A tryptophan sits on a strand of our target, with an arginine and a leucine close by, in a site that takes in neighbouring loops and a helix. The protein is the asymmetrical bis(5'-nucleosyl)-tetraphosphatase of a Planctomycetota bacterium, and the design was a 63-residue minibinder.

Here is the target: MSDDRAKKNGTLPSVVKAAGAVVFRDRGEGPEYLLLRNARHLTWAPPKGHVEPGESLEEAARRELEEELGPQARLAFLPGFEAETTYQVDEGGGPRTKRVTYFLARLEGGEVRRSEEHDAQVWAGLDTALAVLQHEDLRGILKKAHQFLEAQG

And here is the starting binder: SMLEKFIKQFKKVYKKRVRDYKKGKVSLKMFKKQVKVLLFILNLVANGKITPRDGIRILKAIE

The structures and binding effects I will describe are a prediction model's presumably reasonable guesses, and none was measured.

The binder's second helix lay along the target's Arg40 and Leu42 and reached Ala131 and Gln134. A loop and the third helix met the target's Thr128, while the end of that helix rested on Arg37 and on our tryptophan, Trp44. Each step made one change to the best binder so far, which I will call the parent.

We began with Ile50Met, whose predicted effect on binding was strongly detrimental. Ile50, in the binder's loop, had packed against the target's Thr128. Methionine only grazed Thr128, Ala131 and Val132, although the binder's Ile58 picked up a contact with Val122. A compact, branched side chain probably filled this spot better than a long, flexible one.

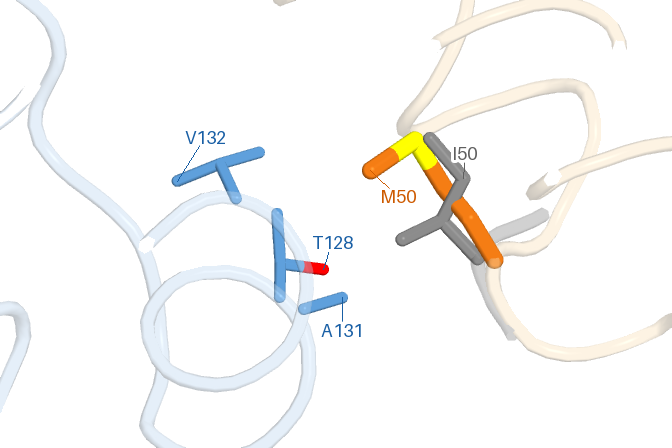
Ile50Met beside the target's Thr128, Ala131 and Val132, with the old side chain in gray, the new one in orange and target residues in blue. The close-ups each come from a single predicted structure, whose polar contacts are dashed; some don't hold up in repeat predictions, and the text doesn't count them.

Variant Gln34Trp, scored against the target, showed a large loss in predicted affinity. Gln34, on the second helix, had leaned on the target's Leu42. With tryptophan there, the model could not place the binder reliably. A leucine can be a good partner for an aromatic ring, but perhaps there was too little room for this one.

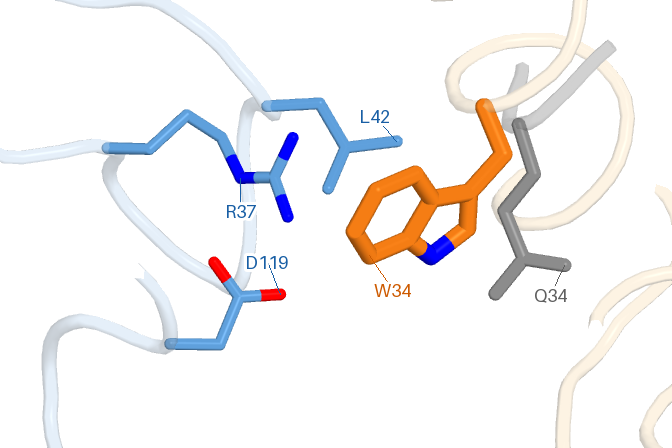
Gln34Trp with the target's Arg37, Leu42 and Asp119.

Next, Met30Trp was expected to weaken the complex. One turn earlier on that helix, Met30 had lain against the target's Arg40 and Leu42, whereas tryptophan found no lasting contact. I would infer that a slender chain can follow this surface where a rigid double ring cannot.

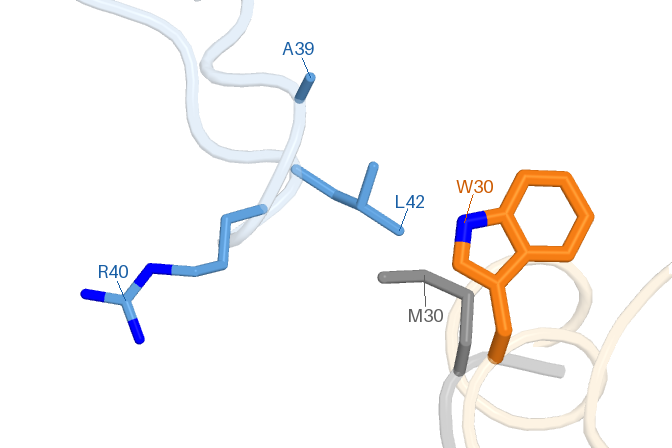
Met30Trp with the target's Ala39, Arg40 and Leu42.

The computed effect of Ile62Tyr was sharply unfavorable. Ile62, near the end of the third helix, had nestled against the target's Arg37 and Trp44, and the tyrosine variant had no dependable binding arrangement. The ring may have been too large for that space. The starting design remained the parent.

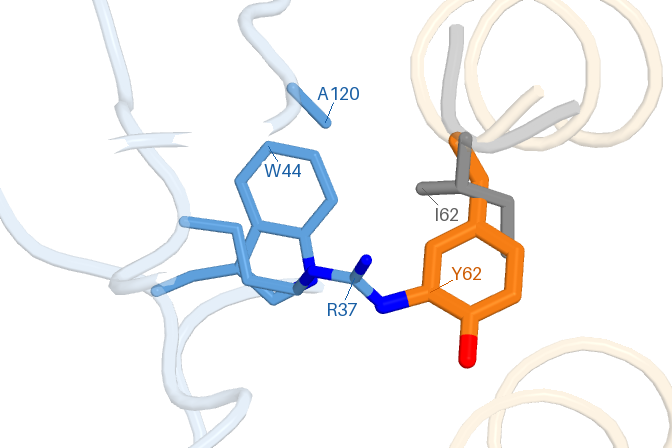
Ile62Tyr with the target's Arg37, Trp44 and Ala120.

Variant Arg57Ser came out with a gain in predicted affinity. Arg57, on the third helix, had packed on the target's Val122 and hydrogen-bonded to the backbone of Trp123. Serine kept no consistent contact, so the contacts do not explain the gain. Possibly holding a long, charged side chain there cost more than it returned. Ser57 was carried forward in the new parent.

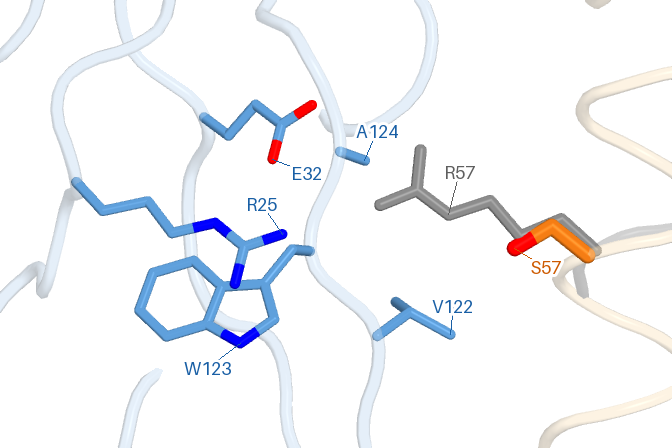
Arg57Ser with the target's Arg25, Glu32, Val122, Trp123 and Ala124.

Lys49Arg was expected to leave the complex essentially unchanged. In the binder's loop, lysine and arginine alike just brushed the target's Ala131. Exchanging one long, positive side chain for another at the rim apparently mattered little, and the parent kept its lysine.

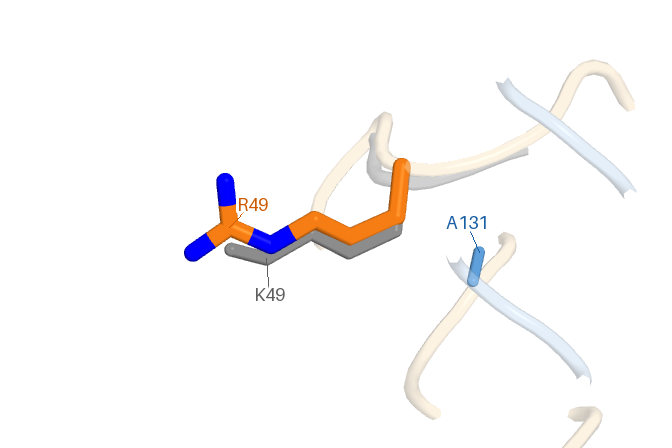
Lys49Arg beside the target's Ala131.

The modelled effect of Lys33Asp on binding was severely detrimental. From the second helix, Lys33 had donated a hydrogen bond to the backbone of the target's Arg40. With aspartate, the binder's position became uncertain. Aspartate is short and negative and has no hydrogen to offer a backbone carbonyl, which could account for the loss.

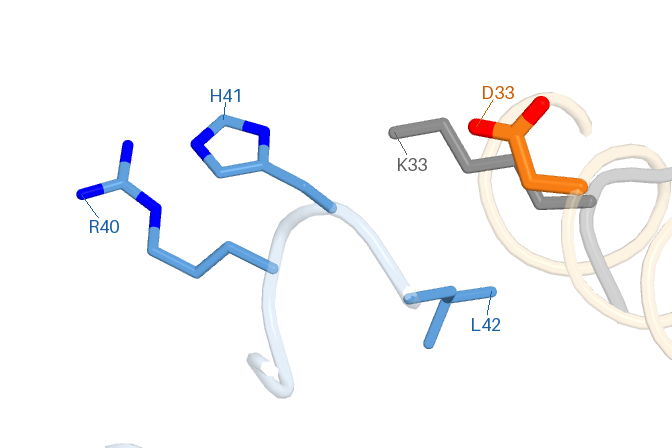
Lys33Asp with the target's Arg40, His41 and Leu42.

Variant Lys33Gln, at the same position, gave a large drop in predicted affinity. Glutamine settled against the target's Leu42, and the bond to the Arg40 backbone was gone. An amide can donate hydrogen bonds, so being a donor seemed insufficient: reach, positive charge or both probably mattered.

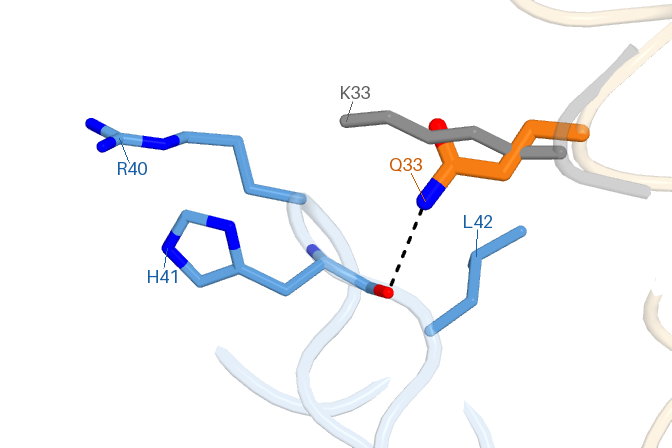
Lys33Gln with the target's Arg40, His41 and Leu42.

Leu44Phe was expected to weaken the complex considerably. The binder's Leu44, on the second helix, had packed against Ala131 and Val132 of the target's helix. The phenylalanine variant yielded no trustworthy placement. Both side chains are hydrophobic, so I suspect the trouble lay in size and shape.

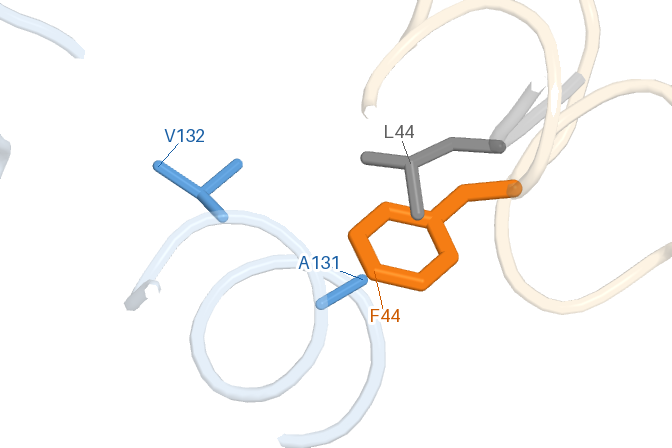
Leu44Phe with the target's Ala131 and Val132.

The effect of Lys33Tyr was predicted to be heavily detrimental. The parent's lysine had reached the backbone of the target's Arg40, but with tyrosine the model could not settle on a complex. Tyrosine has length and a hydroxyl group, yet it is stiff and uncharged, which again suggested a need for a flexible, positive side chain.

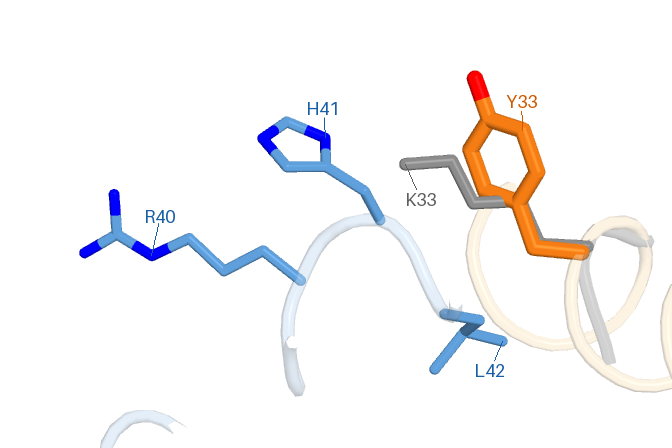
Lys33Tyr, laid onto the parent's pose, with the target's Arg40, His41 and Leu42.

Variant Met30Glu showed a steep loss in computed affinity. In this parent, Met30 rested on the target's Leu42, and glutamate left the docking unresolved. The change shortened the nonpolar stretch available to cover the leucine and may have put a negative charge near the loop's backbone carbonyls. Either could have hurt.

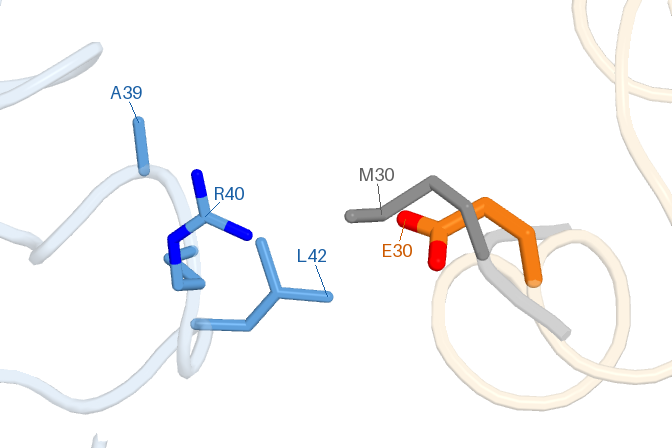
Met30Glu with the target's Ala39, Arg40 and Leu42.

Val37Glu was expected to strengthen the complex. The binder's Val37, on the second helix, had packed only against the target's Leu42. Glutamate kept that contact, lay along the target's Arg37 and formed a salt bridge with it. That arginine also had the binder's positive Arg17 nearby, so a negative charge plausibly eased some repulsion too. Glu37 joined Ser57 in the new parent.

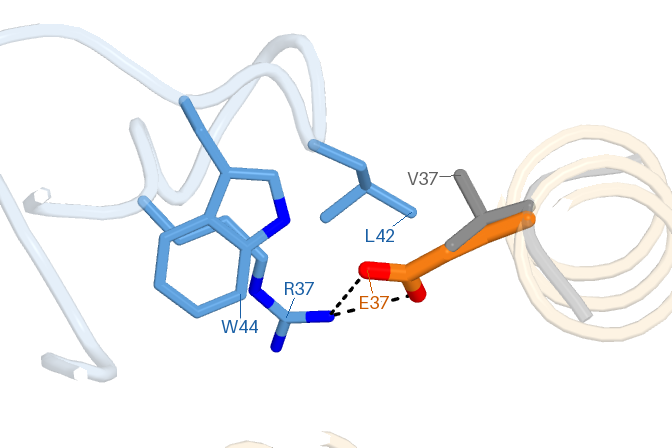
Val37Glu with the target's Arg37, Leu42 and Trp44.

The predicted effect of Glu37Lys was strongly unfavorable. Where glutamate had paired with the target's Arg37 and covered Leu42, lysine produced no credible bound arrangement. Reversing the charge would turn attraction into repulsion, which fits the idea that the salt bridge had been useful.

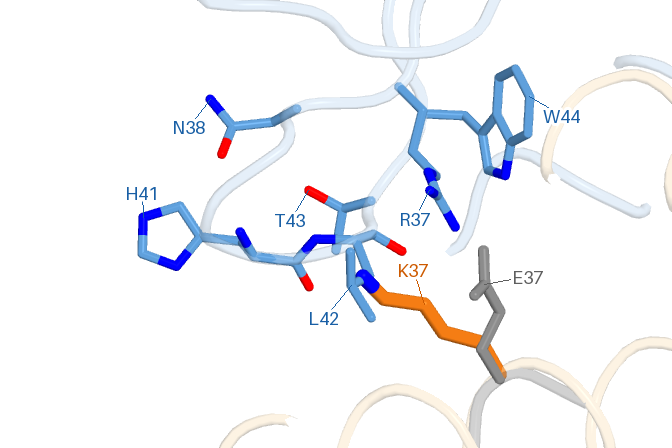
Glu37Lys, laid onto the parent's pose, with the target's Arg37, Asn38, His41, Leu42, Thr43 and Trp44.

Variant Glu37Tyr registered a loss in predicted affinity. Tyrosine packed against the target's Arg37 and Trp44 and hydrogen-bonded to the tryptophan. Elsewhere, the binder's Met30 gained a contact with Arg40, and its Ile62 with Ala120. But the salt bridge and this position's hold on Leu42 disappeared, and the new contacts apparently did not make up for them. Glutamate stayed.

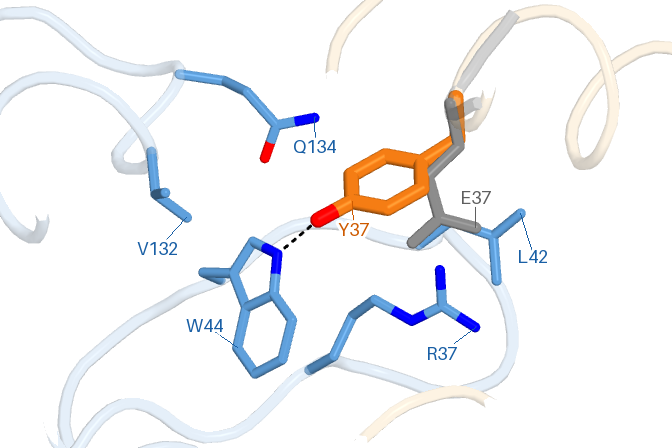
Glu37Tyr with the target's Arg37, Leu42, Trp44, Val132 and Gln134.

Leu44Ala was expected to weaken the complex greatly. The binder's leucine had rested on the target's Ala131, while alanine made no sustained contact. The binder's Phe40 and Ile50 now met Ala131 and its Ile58 met Val132, but its Glu37 lost the contact with Leu42. That looked like an interface shifting around a gap. Taken with phenylalanine, it suggested that leucine was about the size this spot could use.

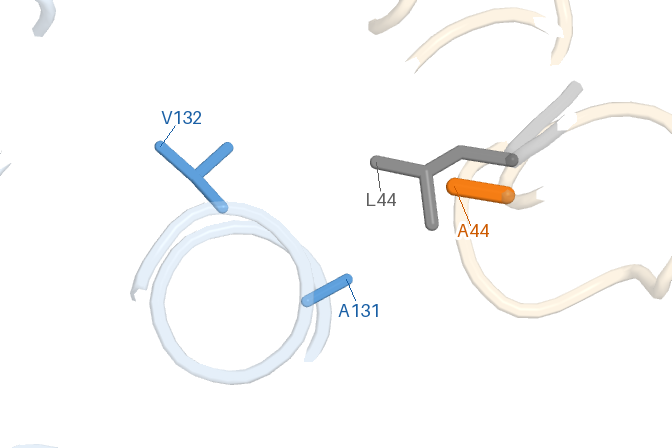
Leu44Ala with the target's Ala131 and Val132.

The modelled effect of Ala61Glu on binding was detrimental. Ala61, on the third helix, had only skimmed the target's Trp44 and the strand from Asp119 to Val122. Glutamate packed against Gln121 and Val122, so firmer contact did not mean a better design. It may have crowded the strand or brought its charge too near the target's Asp119.

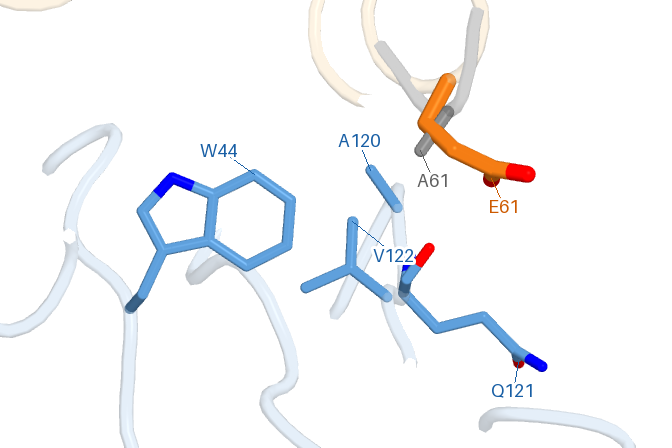
Ala61Glu with the target's Trp44, Ala120, Gln121 and Val122.

Variant Met30Arg showed no real change in predicted affinity. Like methionine, arginine packed on the target's Leu42, and it added hydrogen bonds to the backbone of Ala39 and Arg40. The binder's Lys33 also came to touch Leu42. Perhaps the cost of taking a charged group out of water offset the new bonds. A long, flexible chain without negative charge seemed acceptable here, and the parent kept methionine.

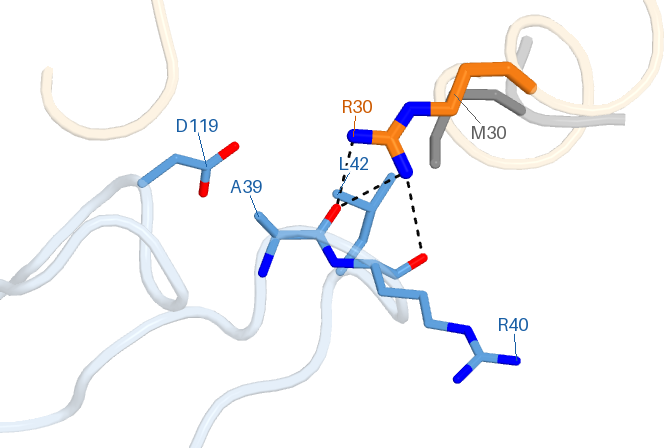
Met30Arg with the target's Ala39, Arg40, Leu42 and Asp119.

Lys33Arg was expected to leave the complex much as it was. Arginine preserved the hydrogen bond to the backbone of the target's Arg40 and added packing on His41, while the binder's Met30 gained a contact with Arg40. Unlike aspartate, glutamine and tyrosine, it shares lysine's combination of reach and charge, which probably explains why it was tolerated. The change was not carried forward.

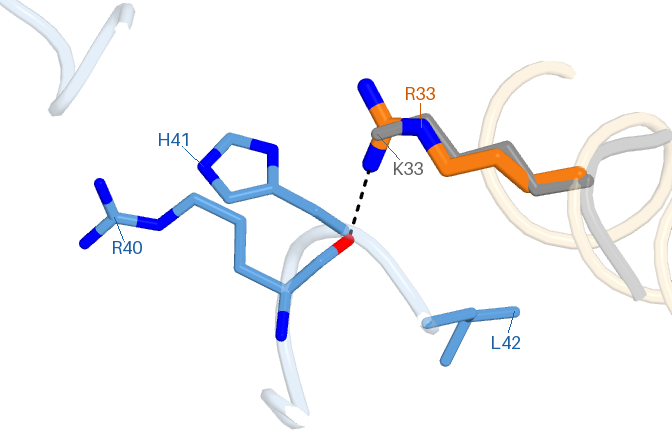
Lys33Arg with the target's Arg40, His41 and Leu42.

The best design, then, carried Arg57Ser and Val37Glu. It was predicted to bind far better than the starting binder, and its interface was modelled with confidence.

Here is its sequence: SMLEKFIKQFKKVYKKRVRDYKKGKVSLKMFKKQVKELLFILNLVANGKITPRDGISILKAIE

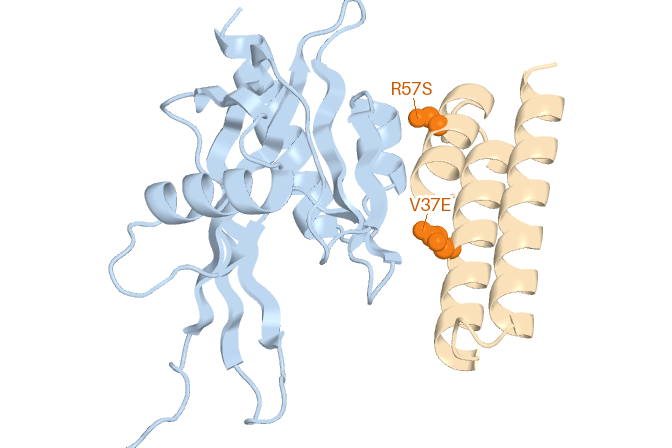
The whole final complex, with the target in pale blue, the binder in pale orange and the side chains that differ from the start as orange spheres.

So what did this target want from a binder? The predictions favored a glutamate at binder position 37, pairing with the target's Arg37 while covering Leu42. They favored lysine or arginine at 33, reaching the backbone of the target's Arg40. Around the target's Leu42, they preferred methionine or arginine at 30, and glutamine over tryptophan at 34.

The rest of the interface favored medium-sized aliphatic side chains: leucine at binder position 44 against the target's Ala131, isoleucine at 50 against Thr128, and isoleucine at 62 against Arg37 and Trp44. Small residues did better at 57 and 61, although the reason at 57 remained unclear. The binder's Phe40 packed on Val132 and Gln134, and its Asp54 hydrogen-bonded to Thr128, but neither was varied, so their worth went untested.

As for what to avoid, the predictions went against new aromatic rings at binder positions 30, 33, 34, 37, 44 and 62, against a positive charge at 37, and against acids at 30, 33 and 61. They also disfavored shrinking the leucine at 44. What they rewarded was side chains matched in size and charge to the particular target residues they faced.